# Editing a minibinder against a DJ-1 family protein

The target, a DJ-1 family protein from Bacillota: MAKVAVLMADGFEEVEALGVVDILRRAEVDVDTVSIKEEQVVISSRNIPVRADKTLTDMDYYDMIVIPGGAGAWTLRDDDRIISLIKKYDHEERYIAAICAGPMALGKAGVITNKKVTSYPGEEIESYLKAGKYVEEEVVVDGHIITSRGPATAFAFAYKLLDVLGIDSSSLKHGMLYDLYR

The starting design, a minibinder of 71 residues: MLDLVKKIRARVEVDGEEAILIIRIEAYLSDKNRLIVFVTITIKYDDGTEESKDIMFDFQLTDEEREEILQ

Modelled complex:
Amino acid sequence: MAKVAVLMADGFEEVEALGVVDILRRAEVDVDTVSIKEEQVVISSRNIPVRADKTLTDMDYYDMIVIPGGAGAWTLRDDDRIISLIKKYDHEERYIAAICAGPMALGKAGVITNKKVTSYPGEEIESYLKAGKYVEEEVVVDGHIITSRGPATAFAFAYKLLDVLGIDSSSLKHGMLYDLYR
Amino acid sequence: MLDLVKKIRARVEVDGEEAILIIRIEAYLSDKNRLIVFVTITIKYDDGTEESKDIMFDFQLTDEEREEILQ
Repeated sequence: MAKVAVLMADGFEEVEALGVVDILRRAEVDVDTVSIKEEQVVISSRNIPVRADKTLTDMDYYDMIVIPGGAGAWTLRDDDRIISLIKKYDHEERYIAAICAGPMALGKAGVITNKKVTSYPGEEIESYLKAGKYVEEEVVVDGHIITSRGPATAFAFAYKLLDVLGIDSSSLKHGMLYDLYR
Repeated sequence: MLDLVKKIRARVEVDGEEAILIIRIEAYLSDKNRLIVFVTITIKYDDGTEESKDIMFDFQLTDEEREEILQ
């Protein structure tokens, strides 16, 4: 069974982070929420306290790491431990998924050279992605790098993560009424 | 990138079962003199199952310590 870490810093975008957790757990994927703080309680962009399953020093082996957006994405981008973790995952060709502002950390880690990527639109965020091939698509998969654009694309992003992990998402999309409103 | 990778492979016995032990050590040195070391320990059993553990160490180095590591 695949194991996934969703990284959390204060200011994380809760729709993006928790939408991934919700959808992946519905598919019975083993998901840990991982606080980068010394404590497990992380405050979301909308001021919601969430208790993560683990802290970074207590993290496990994962097949995929997920980097949400929100103000927390700047903290993740600036944390040398996170940048080093991204480089490690890239070397090992483990999956690295990032959404909204989260892709900045991928750019800073230097793991997106000549790869198709997307992000939340904006000069600052996009400036970190200049080494890649920027596209304005809902979800982009290029090898082991998966990127998406923002809160409204979070569900599409999460379903794509299941597809990448070899888990059919069609039954779940139906049960969650995903296609009904698209 | 100032990254070091070392991999050690050995045949071992775990609870009476023969297995392959793989230890992968990766070190990343940041511009802020932080040394991040990952140790990945993998046990591969003869039936093809694997168990893996990642361990992270985080060290703040002085300029002198950085020079010693880089030689």

The site was a largely helical face of the target. Ser84, Leu85, Lys87 and Lys88 formed its middle, with Asp80 and Arg81 at one end, His91 and Glu92 at the other, and the loop residues Tyr61 and Arg94 alongside. The binder laid four strands across this face.

All structures and effects described here came from computation, not experiment. Each mutant was made by editing the best binder design so far.

## Mutant 1: K32N

Lys32, in a binder loop, formed a salt bridge with target Asp80. The binder bearing K32N was predicted to perform about like the starting design, which was retained. Asn32 hydrogen-bonded to the same aspartate, suggesting that a neutral polar contact could stand in for the charged one.

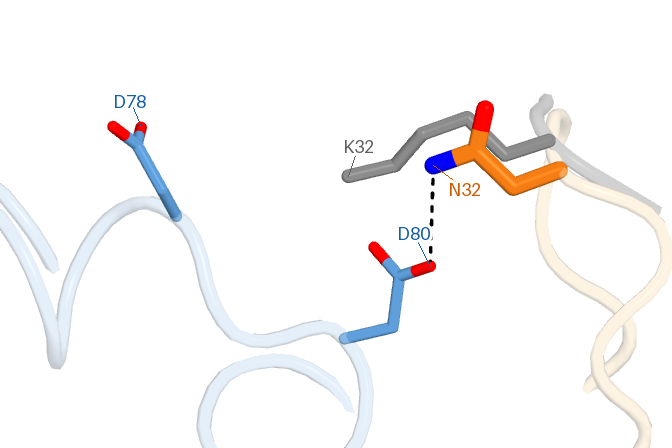
K32N beside target Asp78 and Asp80, with the old side chain gray, the new one orange and target residues blue. Throughout, dashed lines are the polar contacts of just the one model drawn; the discussion ignores those that don't recur across predictions.

## Mutant 2: Y28E

Tyr28, on the binder's second strand, lay against target Ser84, Lys87, Lys88 and His91, hydrogen-bonding to His91 and the Lys88 backbone. The Y28E variant was modelled as neither clearly stronger nor weaker than the start and was set aside. Glu28 gained a hydrogen bond to target Ser84 and a salt bridge to Lys87, which may have offset the lost ring.

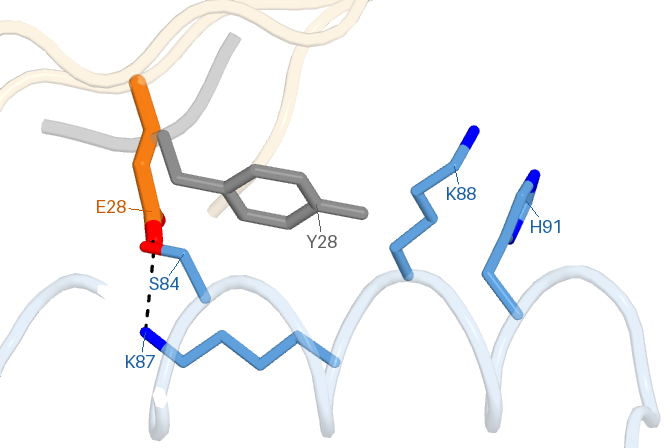
Y28E with target Ser84, Lys87, Lys88 and His91.

## Mutant 3: D3Q, K32H, F38A, D54Y

Binder Asp3 grazed target Lys87 and His91, and Lys32 paired with target Asp80. Phe38, on the third strand, covered target Ser84, Leu85 and Lys88. Asp54, on the fourth, touched target Tyr61 and formed salt bridges with Lys88 and Arg94.

With these edits, the complex was expected to form far less readily, and they were dropped. No reliable pose emerged. Removing a central ring and a paired charge was a plausible cause, though neither was tested alone.

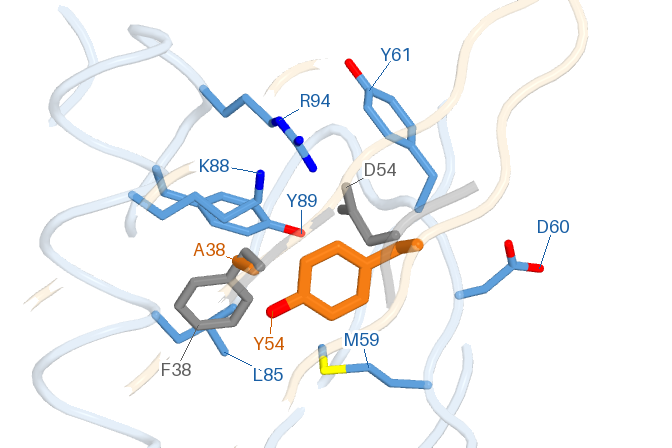
D54Y and F38A laid onto the earlier design's pose, near target Tyr61, Leu85, Lys88 and Arg94.

## Mutant 4: D54E

This edit lengthened the binder acid that paired with target Lys88 and Arg94. The variant was computed to bind about as strongly as the start and was not kept. Glu54 preserved both salt bridges, although it approached the like charge of target Glu92. Either acid apparently suited this position.

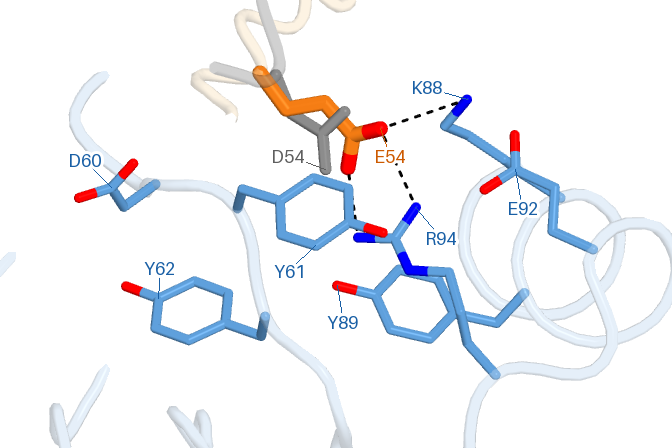
D54E among target Tyr61, Lys88, Glu92 and Arg94.

## Mutant 5: R24K

Arg24, on the binder's second strand, rested against target Glu92 in a salt bridge. The R24K variant showed essentially unchanged predicted binding, so the start remained the best design so far. Lys24 kept the bridge while sitting near the positive target Lys88, suggesting that either basic side chain could serve.

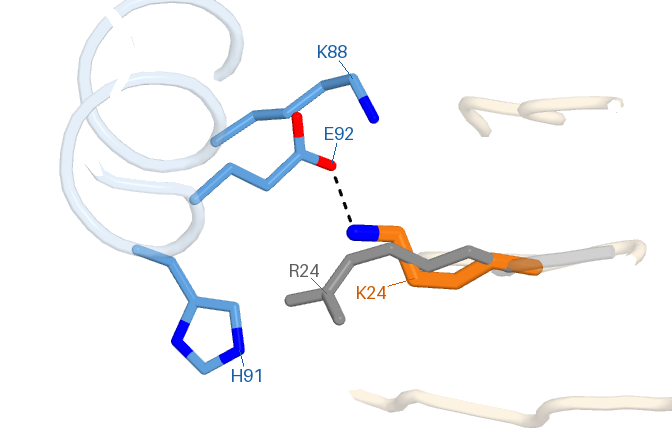
R24K with target Lys88, His91 and Glu92.

## Mutant 6: R24Y, E26W, R34Y, F38E

Binder Arg24 and Glu26 formed salt bridges with target Glu92 and Lys88, respectively. Arg34 touched target Asp80, and Phe38 covered the middle of the site. The binder bearing these edits was predicted to underperform the start and was discarded.

The new aromatic residues hardly reached the target, while Glu38 hydrogen-bonded to target Ser84 and the Leu85 backbone. These bonds probably could not repay the loss of the salt bridges and the phenyl ring.

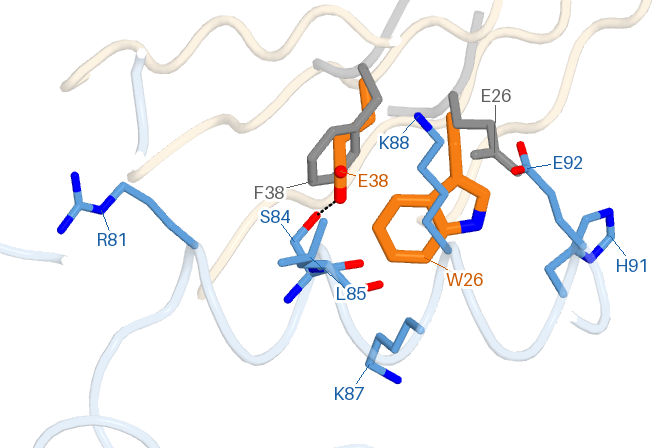
F38E and E26W near target Ser84, Leu85, Lys87 and Lys88.

## Mutant 7: M1T

Met1, at the binder's amino terminus, leaned on target Lys87. The M1T variant was modelled as about equal to the start in strength and was not adopted. Thr1 made no lasting contact, so the methionine's contribution seemed small.

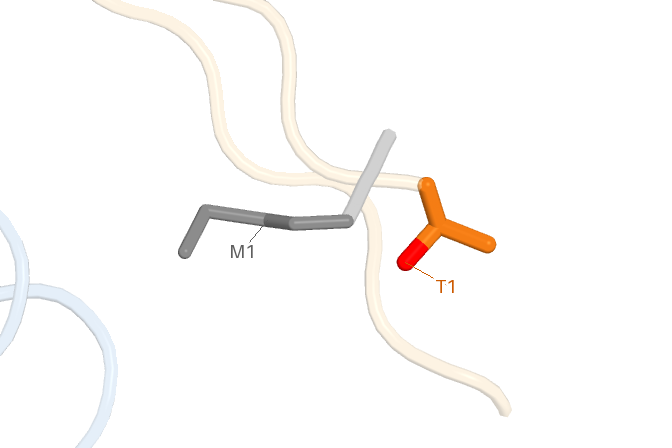
M1T, with the old binder laid onto the new pose and no target residue close enough to draw.

## Mutant 8: Y28D

This edit removed the binder ring that spanned target Ser84, Lys87, Lys88 and His91. With Y28D, the complex was expected to form more readily, and the mutant became the best design so far.

Asp28 formed a salt bridge with target Lys87 and both hydrogen-bonded to and nestled against Ser84. Binder Leu2 also settled onto target Lys87 and Lys88. Glutamate had made similar polar contacts without a gain, so the shorter acid may have allowed a snugger fit.

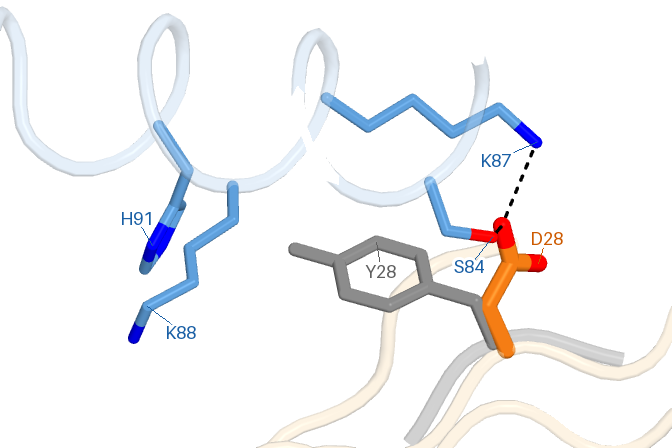
Y28D with target Ser84, Lys87, Lys88 and His91.

## Mutant 9: E26Y, R34L, S52H

Binder Glu26 paired with target Lys88 but lay near the negative Glu92. Arg34 pressed against the positive target Arg81, and Ser52 touched target Tyr61. The variant was computed to bind more strongly than the best design so far, and all three edits were carried forward.

Tyr26 lay across target Lys88, His91 and Glu92, hydrogen-bonding to the last. Leu34 made little contact, and His52 still touched target Tyr61. Added packing and relief of like-charge repulsion could both have helped, but their shares could not be separated.

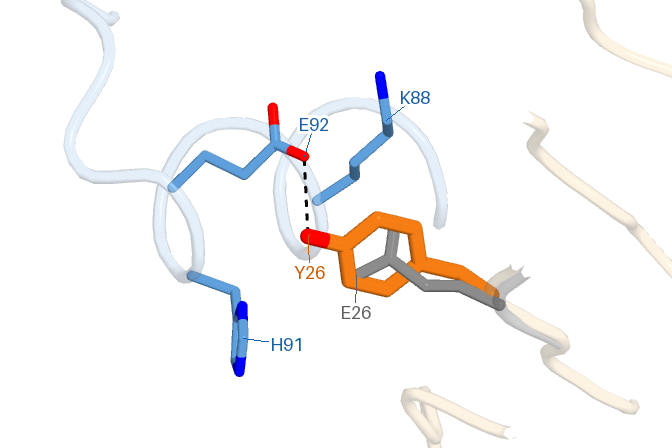
E26Y with target Lys88, His91 and Glu92.

## Mutant 10: K6S, I22T, D28E, D58T

Binder Lys6 and Ile22 had no stable target contacts, Asp28 engaged target Ser84 and Lys87, and Asp58 grazed target Arg81. The variant showed about the same predicted binding as mutant 9, which was retained. Glu28 preserved the hydrogen bond and salt bridge, and Thr58 rested on target Arg81. The longer acid seemed tolerable in this combination.

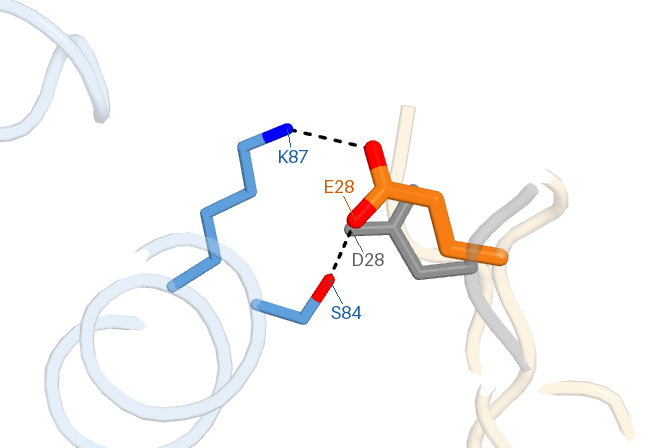
D28E with target Ser84 and Lys87.

## Mutant 11: V39I

Val39, on the binder's third strand, made no persistent target contact. The binder bearing V39I was predicted to perform like the best design so far and was not kept. Ile39 made none either. Side chains alternate sides along a strand, so this neighbor of Phe38 probably pointed away from the target.

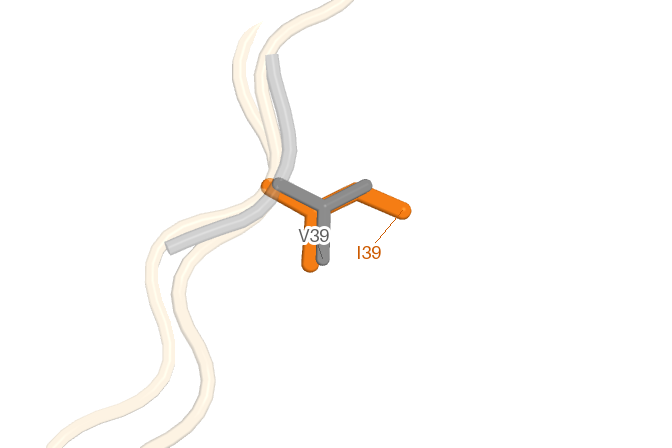
V39I, with no target residue near enough to draw.

## Mutant 12: D28T

Binder Asp28 held target Ser84 by a hydrogen bond and Lys87 by a salt bridge. Built from mutant 9, the D28T variant was modelled as the weaker binder and was rejected. Thr28 only brushed target Ser84. This single edit suggested that the carboxylate mattered and that a small polar side chain was not enough.

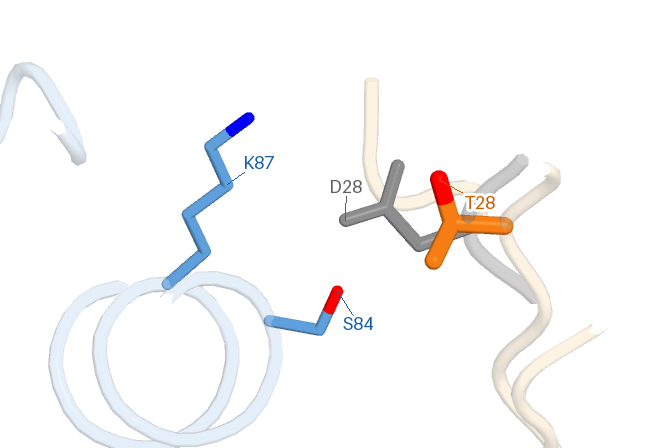
D28T with target Ser84 and Lys87.

## Mutant 13: I22V, Y26N, H52S, M56F

Binder Ile22 lay outside the interface, while Tyr26 covered target Lys88, His91 and Glu92. His52 touched target Tyr61, and Met56 touched target Leu56 and Arg81. With these edits, the complex was expected to form less readily, so mutant 9 stayed.

Ser52 and Phe56 kept their predecessors' partners, but Asn26 scarcely reached the target. Loss of the tyrosine was the likeliest cause, although it was not isolated.

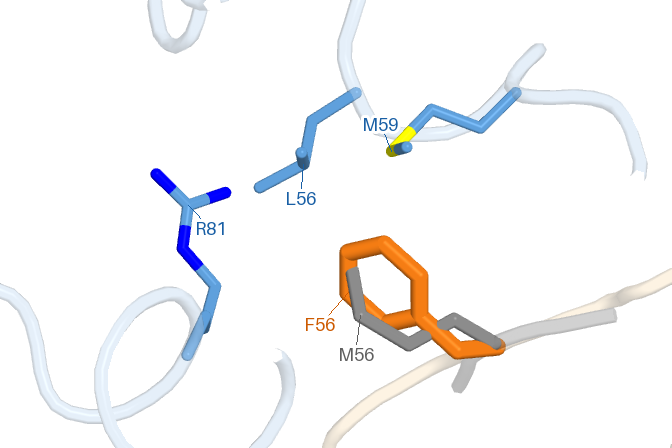
M56F with target Leu56, Met59 and Arg81.

## Mutant 14: R9E, R24K, I36V, I55E

Binder Arg9 and Ile55 had no stable target contacts. Arg24 by now only grazed target Glu92, and Ile36 lay against target Asp80, Arg81 and Ser84. The variant was computed to bind more strongly than mutant 9 and became the best design so far.

Lys24 restored the salt bridge to target Glu92, while Val36 touched only target Ser84. The bridge may have helped, but R24K alone had been neutral earlier. Glu9 and Glu55 made no lasting contacts, leaving the gain only partly explained.

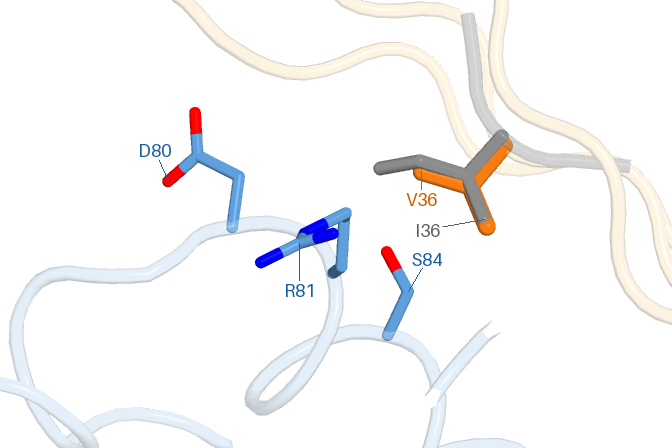
I36V with target Asp80, Arg81 and Ser84.

## Mutant 15: K24E, D28E, K32R

Binder Lys24 paired with target Glu92, Asp28 engaged target Ser84 and Lys87, and Lys32 hydrogen-bonded to the backbone of target Asp78. The variant showed reduced predicted binding relative to mutant 14 and was dropped.

Glu28 kept both partners, and Arg32 paired with target Asp80. Glu24, however, faced the like charge of target Glu92, which also lost its contacts with binder Tyr26. The charge reversal was the most plausible cause.

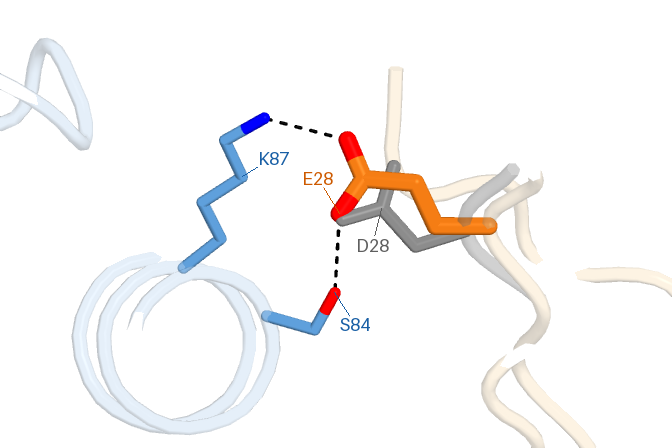
D28E beside target Ser84 and Lys87.

## Mutant 16: L2D, S30K, F38V, H52F

Binder Leu2 rested on target Lys87 and Lys88, and Ser30 hydrogen-bonded to target Asp80. Phe38 covered target Ser84, Leu85 and Lys88, and His52 touched target Tyr61. The binder bearing these edits was predicted to fall far short of the best design so far and was discarded.

It could not be placed reliably, so its contacts were unknown. As in mutant 3, shrinking Phe38 was one suspect among several.

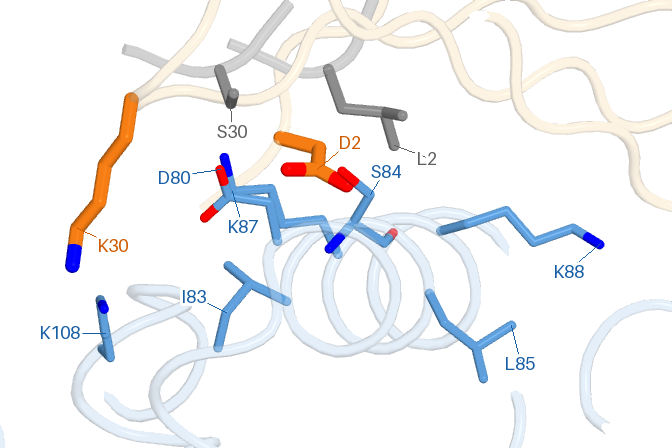
L2D and S30K laid onto the earlier design's pose, near target Asp80, Ser84, Lys87 and Lys88.

## Mutant 17: D28F, V36F, I41F

Binder Asp28 and Val36 both met target Ser84, with Asp28 also bridging to target Lys87. Ile41 had no stable contact. Built from mutant 14, this variant was modelled as much the weaker binder and was rejected.

Phe28 touched target Asp80 instead, Phe36 met target Asp80 and Arg81, and Phe41 stayed out of contact. Salt bridges from binder Lys24 to target Glu92 and from binder Lys53 to target Asp60 also vanished, suggesting that the bulky rings had shifted the binder.

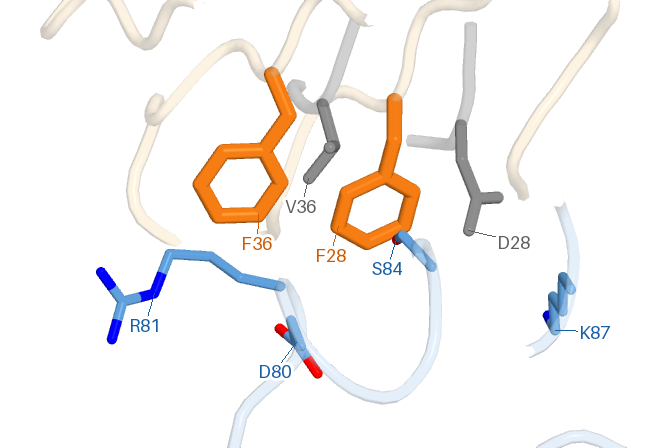
V36F and D28F with target Asp80, Arg81, Ser84 and Lys87.

## Mutant 18: L2D

Leu2, on the binder's first strand, lay against target Lys87 and Lys88. With L2D alone, the complex was expected to form less readily than with mutant 14, and the edit was not kept.

Asp2 found no stable partner despite the lysines' opposite charge. Leucine had probably been using their hydrocarbon stems, which suit a short acid poorly. The loss was smaller than in mutant 16, implying that the other edits there had added harm.

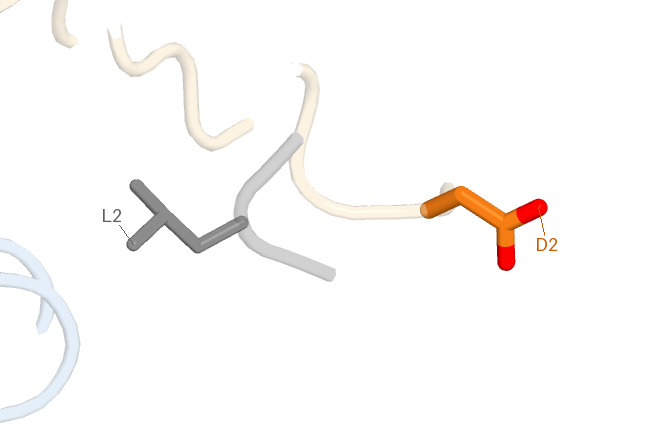
L2D, with the old binder laid onto the new pose and no target residue close enough to draw.

## The final design and what the predictions favored

Mutant 14 was the overall best and was predicted to bind far better than the start. It carried R9E, R24K, E26Y, Y28D, R34L, I36V, S52H and I55E.

Its sequence: MLDLVKKIEARVEVDGEEAILIIKIYADLSDKNLLVVFVTITIKYDDGTEEHKDEMFDFQLTDEEREEILQ

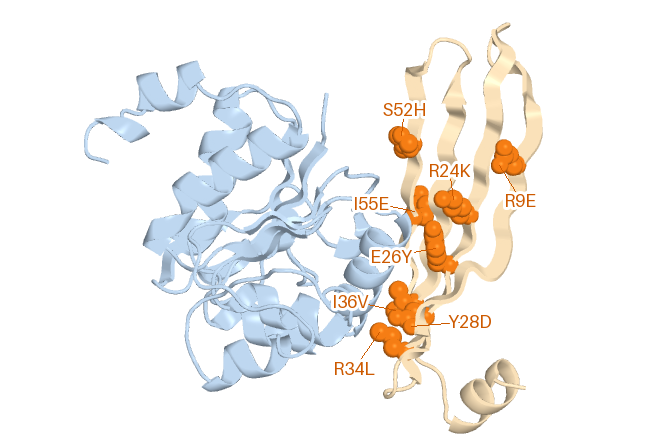
The final complex, with the target pale blue, the binder pale orange and side chains that differ from the start as orange spheres.

The predictions favored nonpolar and aromatic packing around target Lys88, supplied by binder Leu2, Tyr26 and Phe38. The tyrosine also hydrogen-bonded to target His91 and Glu92. Evidence for both rings came only from combined edits.

Around this center, they favored matched charges: an acid at binder position 28, preferably aspartate, for target Ser84 and Lys87; either acid at 54 for target Lys88 and Arg94; and a basic residue at 24 for target Glu92. At the edges, binder Ser30 met target Asp80, His52 met target Tyr61, Lys53 met target Asp60, and Met56 met target Leu56 and Arg81. Binder positions 1, 32 and 39 tolerated the single edits tried.

The predictions argued directly against aspartate at binder position 2 and threonine at 28. Less directly, they argued against an acid at 24, replacing Tyr26 or Phe38 with smaller or charged residues, and crowding positions 28 and 36 with aromatic rings together.